# Nanobody mutations against a MobA-like NTP transferase domain-containing protein

Target, a MobA-like NTP transferase domain-containing protein from Bacillaceae, numbered from 1 along the chain shown: MNDIGAIILAAGMSKRMGQPKQFLNLHGKPLFRHAVETAVHSGLRPVVVVGGEQTELLKEHTRDLPAIVIHNPNFAEGLSSSLKAGVKAIQDKVSATFIFLADQPFIPVMVVKRLRETYDMAKSKNIKIIRPRYASVPGHPVLFDAEIFPELLCIEGNQGAQQVIQQHLAELKYVDFDNPLWGADIDTPEEWQRYK

Starting design, a nanobody, also numbered straight along its chain: QVKLQQSGGGLVQPGGSLRLSCAASESISLSSLLGWYRQAPGNQRELVATILLPTFTDYADSVKGRFTISRDNAKNTVYLQMNNLEPGDTAVYYCNLYSGRSYEERDDYWGQGTQVTVSS

Predicted structure:
């Protein structure tokens, strides 16, 4: 079985919010939970949530979902260390994985299904990366074929997967969506107030 | 270890109805994703319907409006009600239980399969 998985990066990304932003309440749920629900409802397996300092709280808020929460002990080293922890946890279980960010709660299931369909159709054409654009702005979730995982495991610093994406532009396919809200993140208190 | 016992199925004329059942040998966690898949000869196994409590259901486009998935937690059983059957629905149907809370071991279980044949 060649399942497609999901990694949700939730390892304490807010440095200026006063509390970890992944736990801010949005529409009755912690912020990160919206992305987890989208992954689960899109049929992705397994769904791995990568936590940092607040990993036990992530587990508490996902005990009613078929999702796995892992702790990245190196979360303080940045986004790349959390992405690597997620890839290590999932790499032997899947043929591809989506990467979600916990601060982007507005991605609908139809986007993930459309990206998956595009990957299934483009796989024979040597496409290894599928990325959405929301009103022409590249966003998340990004799908990576398992052939890319060794490169993801070698990233450093705070770049996340961007360096790897730039090295595979010939193997990248964009899928366009018109709604800019779907790719919106919540980084500031003003943004949170707008959407709460 | 969970065992899934399927029942129902058989031969039916186009436009007819069948109800598939899948009983688990143990209590099913409320966090578990339950589903029905089907496989016609020469094809890959495809998703038909899924259910996750309390209210999530999803269906393949080809069966939407005709099939209904449901779950009876007291009986540890998932059902697929199939109405207005078409010859294209002919396949072996499999139920699936996915707990999804451990990546160390495979955390999904499959029923034995049930043949559904829609005569033309």
């Amino acid at each position: 079985m060649n399942d497609i998985g999901a990694i949700i990066l939730a390892a304490g990304m807010s440095k200026r919010m006063g509390q970890p932003k992944q736990f801010l309440n949005l529409h009755g749920k912690p912020l990160f939970r919206h992305a987890v629900e989208t992954a689960v409802h899109s049929g992705l397996r397994p769904v791995v949530v990568v936590g940092g300092e607040q990993t036990e709280l992530l587990k508490e808020h996902t005990r009613d979902l078929p999702a796995i929460v892992i702790h990245n002990p190196n979360f303080a080293e940045g986004l790349s260390s959390s992405l690597k922890a997620g890839v290590k946890a999932i790499q032997d279980k899947v043929s591809a994985t989506f990467i979600f960010l916990a601060d982007q709660p507005f991605i609908p299931v139809m986007v993930v299904k459309r990206l998956r369909e595009t990957y299934d159709m483009a796989k024979s054409k040597n496409i290894k990366i599928i990325r959405p654009r929301y009103a022409s702005v590249p966003g998340h979730p990004v799908l990576f074929d398992a052939e890319i995982f060794p490169e993801l495991l070698c990233i450093e610093g705070n770049q996340g997967a961007q360096q790897v994406i730039q090295q595979h532009l010939a193997e990248l396919k964009y899928v366009d969506f018109d709604n800019p809200l779907w790719g919106a993140d919540i980084d500031t208190p003003e943004e949170w107030q707008r959407y709460k | 270890q969970v065992k899934l016992q399927q029942s129902g199925g058989g031969l039916v004329q186009p436009g007819g109805s069948l109800r598939l059942s899948c009983a688990a040998s143990e209590s099913i966690s409320l966090s578990s994703l339950l589903g029905w898949y089907r496989q016609a000869p020469g094809n890959q196994r495809e998703l038909v319907a899924t259910i996750l409590l309390p209210t999530f259901t999803d269906y393949a486009d080809s069966v939407k409006g005709r099939f209904t998935i449901s779950r009876d937690n007291a009986k540890n059983t998932v059902y697929l009600q199939m109405n207005n059957l078409e010859p294209g629905d002919t396949a072996v149907y499999y139920c699936n239980l996915y707990s999804g809370r451990s990546y160390e071991e495979r955390d999904d279980y499959w029923g034995q399969g049930t043949q559904v044949t829609v005569s033309s």

Nothing here was tested in the laboratory: the structures and every effect on binding are a model's predictions.

Step 1. Explain how R101L/Y103V, both in CDR3, changes binding to the target. Prediction: it erodes binding, by a large margin. In the starting design, the R101 side chain hydrogen-bonds to the target backbone at T62 and L65 and lies against R63. Y103 rests on the target's I68, I70 and A89, and its backbone hydrogen-bonds to K93. The model finds no dependable pose for the variant, so its new contacts cannot be read. One likely factor is that leucine's side chain cannot hydrogen-bond as arginine's does, but the share due to Y103V is unknown. The starting design stays the working design.

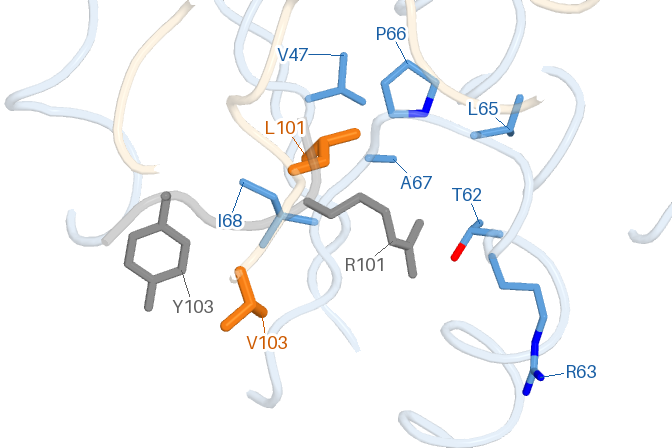
R101L/Y103V laid onto the starting design's pose near target residues R63, L65 and I68, with old side chains gray, new ones orange and the target's residues blue. The close-ups each come from a single predicted structure, whose polar contacts are dashed; the text counts only contacts that most of the models share.

Step 2. Weaker or stronger: the binder with S31R in CDR1 and N96S in CDR3? Prediction: weaker, and by a lot. S31 sits against the target's D64 and L65, while N96 hydrogen-bonds to R45. Again the model gives no trustworthy pose for the variant, so the contacts offer no explanation, and the two mutations cannot be told apart. The working design is unchanged.

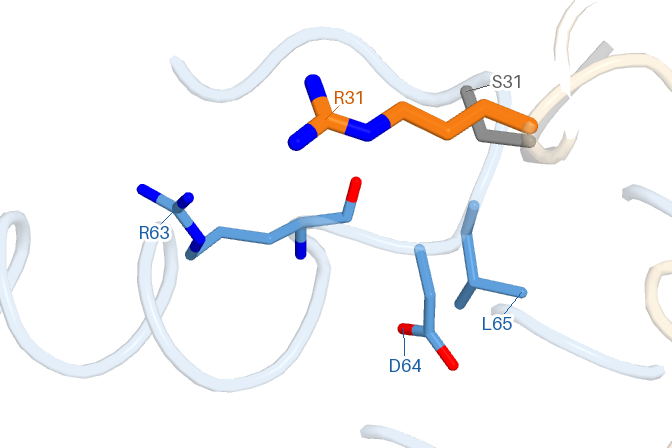
S31R beside target residues R63, D64 and L65.

Step 3. Does L30I/Y103I, in CDR1 and CDR3, leave the target bound more firmly than the working design does? Prediction: yes, more firmly, a plain gain. L30 has no lasting contact with the target, whereas I30 rests on D64. At 103, tyrosine's contacts with I68, I70 and A89 give way to isoleucine's with P46, I68 and K93, and the backbone hydrogen bond to K93 remains. R101 also gains a hydrogen bond to the backbone of A67. A compact, greasy side chain probably suits the nonpolar surface at P46 and I68, though the pair is not separated. Both mutations are carried forward.

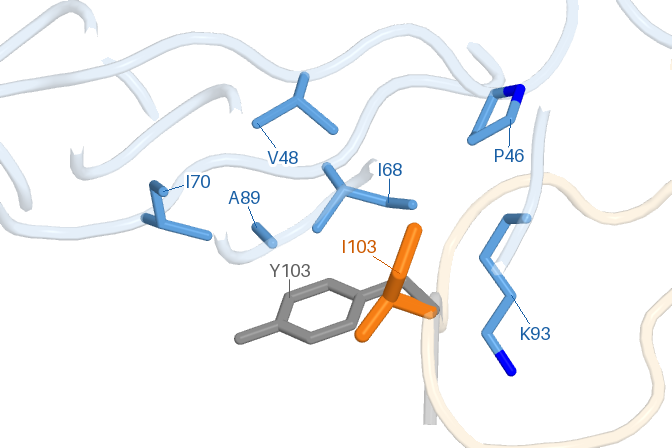
Y103I among target residues P46, I68, A89 and K93.

Step 4. If the working design took on S31Y in CDR1 and S102F in CDR3, would it hold the target more firmly? Prediction: no, far less firmly. Y31 keeps S31's contact with D64 but loses the one with L65. Position 102 only grazes I68, as serine or as phenylalanine. Elsewhere, R101 loses its hydrogen bonds to the backbone of T62 and A67, and the binder's D108 comes near the target's D3, which has the same charge. The bulkier aromatic rings may disturb the fit, but neither mutation can be blamed alone. Neither is kept.

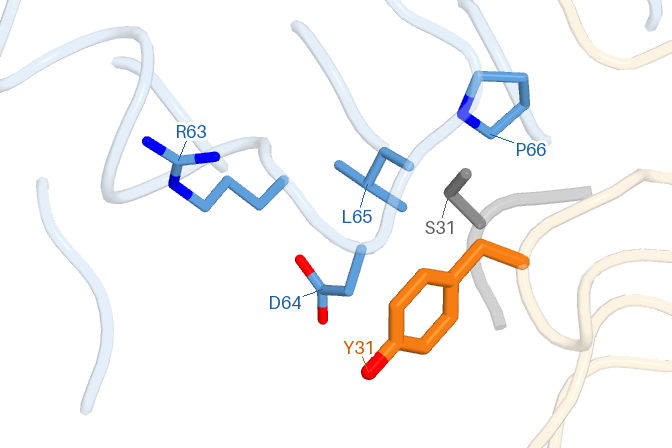
S31Y beside target residues R63, D64, L65 and P66.

Step 5. Is the F56S/D58N variant, changed twice in CDR2, predicted to bind the target more strongly? Prediction: yes, it appears to bind more strongly, by a plain margin. F56 lies against H41; S56 instead hydrogen-bonds to E37 and H41. D58 gives up a salt bridge with K113, and N58 rests on H41 and V109. Nearby, L33 now meets V40, Y37 hydrogen-bonds to R45 and T50 to H41, while I103 loses its backbone hydrogen bond to K93. A small polar side chain at 56 probably suits the polar pair E37 and H41. Both mutations join the working design.

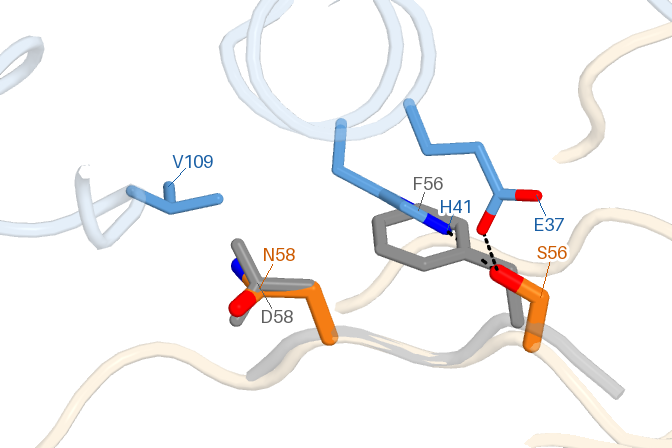
F56S/D58N near target residues E37, H41 and V109, with the old binder laid onto the new pose.

Step 6. Explain how L33T in CDR1 with E104W in CDR3 changes binding to the target. Prediction: it erodes binding severely. T33 still rests on V40, as L33 does. E104 forms a salt bridge with K93, but W104 hardly meets that lysine. L52 also loses P66, and G100 loses its backbone-to-backbone hydrogen bond with A67, while I103 gains P46. The lost charge pairing at K93 is a likely contributor, since tryptophan is uncharged, though L33T may matter too. The working design stays as it is.

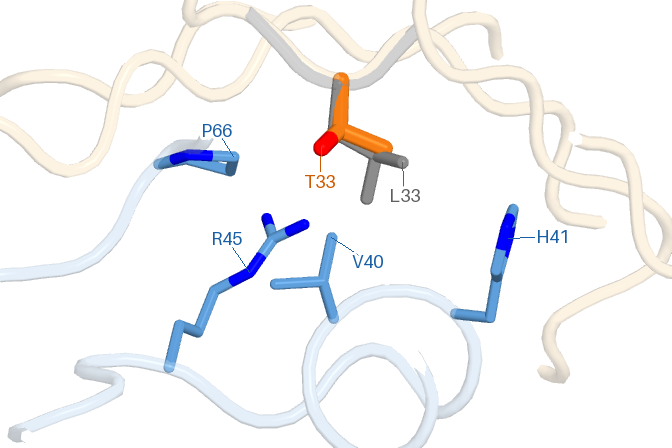
L33T near target residues V40, H41, R45 and P66.

Step 7. Weaker or stronger: the binder with S31E/L33V, both in CDR1? Prediction: neither; the two are about level. E31 keeps the contacts with D64 and L65, even though glutamate and D64 are both negative. V33 stays on V40 and adds P66. The side effects on L52, G100 and I103 match those of step 6, so those shifts alone do not account for that step's large loss. Valine probably serves here because, like leucine, it is nonpolar. Neither mutation is carried forward.

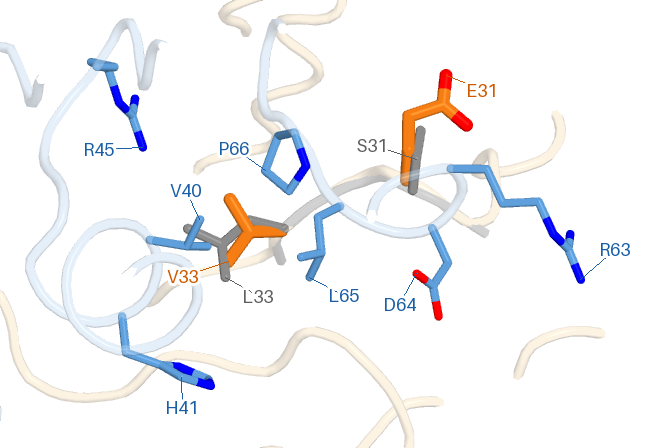
S31E/L33V near target residues V40, D64, L65 and P66.

Step 8. Does G100A/R106Q, both in CDR3, leave the target bound more firmly than the working design does? Prediction: yes, more firmly, again by a plain margin. G100 gives up its backbone-to-backbone hydrogen bond with A67, and A100 rests on I68. R106 gives up a salt bridge with D3, and Q106 lies against P46, where I103 now joins it. R101 loses its hydrogen bonds to the backbone of T62, L65 and A67. The added nonpolar contact at I68 and P46 may outweigh these losses, but the pair is not separated. Both mutations are carried forward.

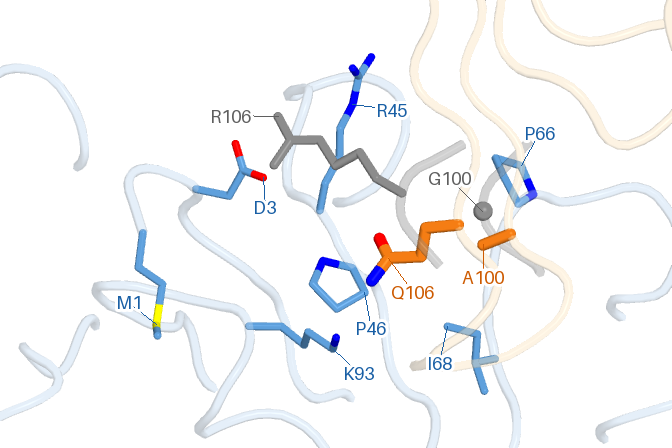
G100A/R106Q near target residues D3, P46, I68 and K93.

Step 9. If the working design took on T50L in CDR2 and Y98F in CDR3, would it hold the target more firmly? Prediction: no, far less firmly. T50 hydrogen-bonds to H41, whereas L50 only rests against it. F98 keeps tyrosine's contacts with R45 and P66. Elsewhere, L47 loses S42, S56 loses its hydrogen bond to E37, and I103 loses P46. Leucine's side chain cannot hydrogen-bond, which may weaken the hold on H41, but the effect of Y98F remains unclear. The working design stands.

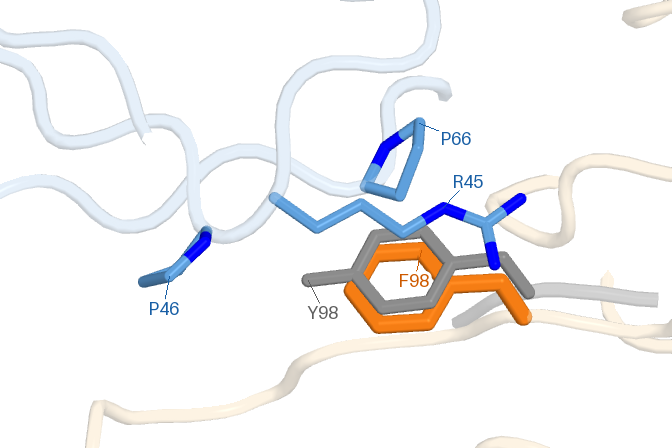
Y98F beside target residues R45, P46 and P66.

Step 10. Is the variant with S31N in CDR1 and S102T in CDR3 predicted to bind the target more strongly? Prediction: no, it appears comparable. N31 meets D64 and L65 just as S31 does, and T102, like S102, only grazes I68. I103 picks up A89. Both swaps exchange one small polar residue for another, which probably explains the small effect. Neither is adopted.

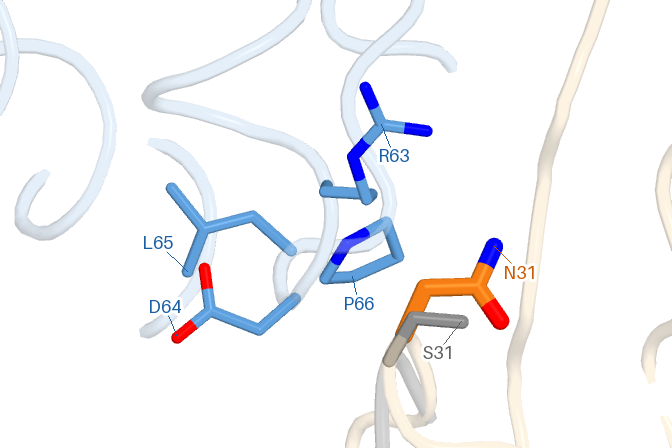
S31N beside target residues R63, D64, L65 and P66.

Step 11. Explain how N58G in CDR2 with N96D in CDR3 changes binding to the target. Prediction: it leaves binding about as it is. N58 rests on H41 and V109, but G58 has little more than a brush with H41. At 96, asparagine's hydrogen bond to R45 becomes aspartate's salt bridge with the same arginine. W110 also touches M1. The new charge pairing may offset the contact lost at 58, though the pair hides each separate effect. The working design is unchanged.

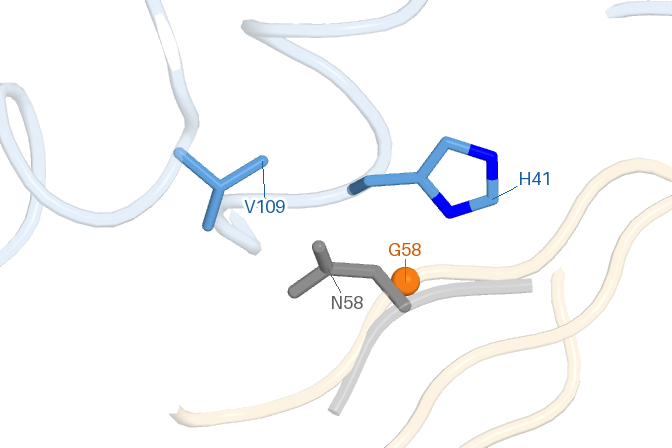
N58G near target residues H41 and V109.

Step 12. Weaker or stronger: the binder with S31I in CDR1 and E104I in CDR3? Prediction: weaker, by a plain margin. I31 keeps D64 but loses L65. E104's salt bridge with K93 disappears, leaving I104 with only a glancing contact. Isoleucine has no charge to pair with the lysine, a likely part of the loss, though S31I may also contribute. Neither mutation is kept.

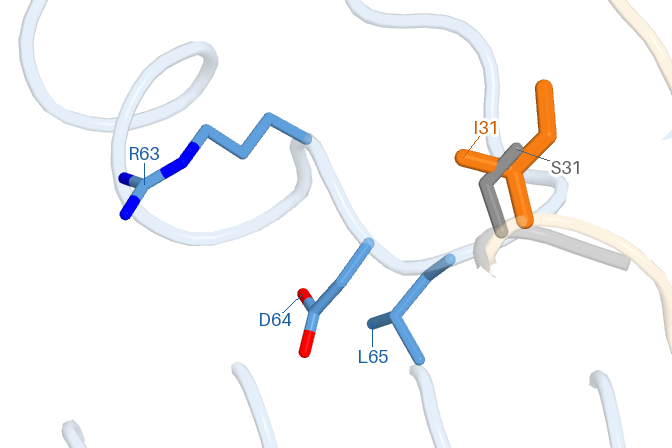
S31I beside target residues R63, D64 and L65.

Step 13. Does S31N/E104D, in CDR1 and CDR3, leave the target bound more firmly than the working design does? Prediction: no, about as firmly. N31 again meets D64 and L65, and D104 keeps the salt bridge with K93. I103 shifts, losing I68 and gaining A89 and I90. Aspartate carries the same negative charge as glutamate, which probably preserves the pairing with K93. The working design stays in place.

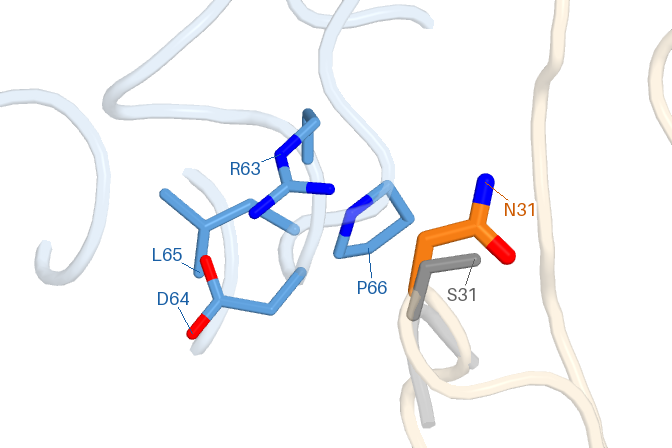
S31N beside target residues R63, D64, L65 and P66.

Step 14. If the working design took on N96L/S99P, both in CDR3, would it hold the target more firmly? Prediction: no, less firmly, by a plain margin. N96 hydrogen-bonds to R45, but L96 has no lasting contact with the target, and P99 loses the slight touch S99 has on P66. Y37 also loses its hydrogen bond to R45, and L47 loses S42. A100 moves from I68 to P66, and I103 gains V48. A nonpolar leucine probably leaves R45 without a polar partner, though S99P may share the blame. Neither mutation is adopted.

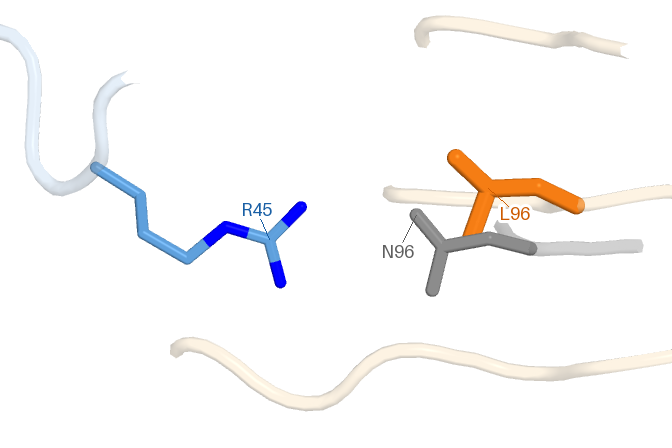
N96L beside target residue R45.

Step 15. Is the variant with S31I in CDR1 and S56W in CDR2 predicted to bind the target more strongly? Prediction: no, it appears to bind far more weakly. I31 keeps D64 but loses L65. W56 lies against E37, V40, H41 and L65, but the hydrogen bonds S56 makes to E37 and H41 are gone, and L52 loses V40. I103 gains A89. More surface contact does not rescue this variant; a large aromatic probably suits this polar spot less well than serine, though S31I is also present. The working design is unchanged.

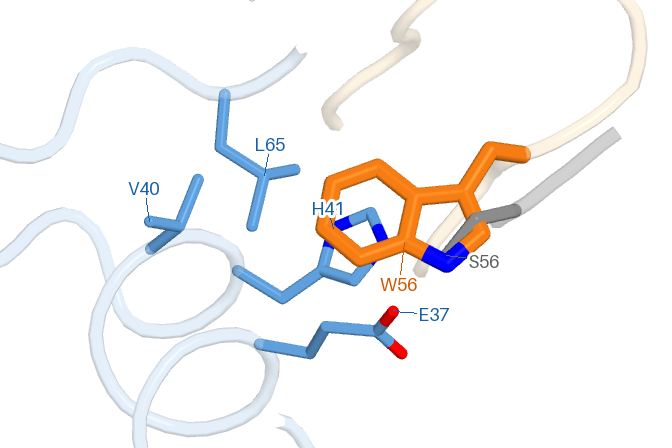
S56W among target residues E37, V40, H41 and L65.

The overall best is therefore the working design from step 8, which carries L30I, F56S, D58N, G100A, Y103I and R106Q. It is predicted to bind far more strongly than the starting design, in a pose the model holds with confidence.

Final design: QVKLQQSGGGLVQPGGSLRLSCAASESISISSLLGWYRQAPGNQRELVATILLPTSTNYADSVKGRFTISRDNAKNTVYLQMNNLEPGDTAVYYCNLYSARSIEEQDDYWGQGTQVTVSS

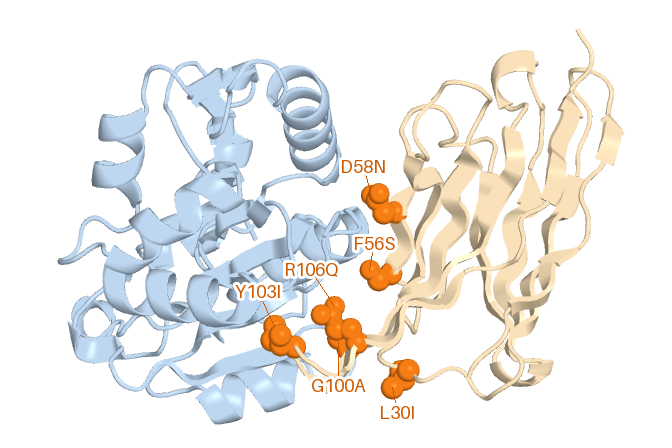
The whole final complex, with the target pale blue, the binder pale orange, and the side chains that differ from the start shown as orange spheres.

What this target wants from a binder, as far as the predictions go, is a mix of polar and nonpolar partners. Around E37 and H41, they favor a small polar residue at 56, with T50 also hydrogen-bonding to H41; phenylalanine and tryptophan at 56 both belong to the weaker side of their comparisons. R45 favors asparagine or aspartate at 96, not leucine. K93 favors an acid at 104: glutamate and aspartate both keep the salt bridge, while tryptophan and isoleucine lose it in weaker variants.

Beside D64 and L65, position 31 accepts serine, asparagine or glutamate, while arginine, tyrosine and isoleucine appear only in weaker pairs. V40 accepts leucine or valine at 33. The nonpolar surface at P46 and I68 favors A100 and I103; valine at 103 was tried only beside R101L, so it remains open. The things to avoid are bulk at 56 and the loss of the polar or charged partners of R45 and K93. Because every step joins two mutations, these remain leanings rather than proven rules for single positions.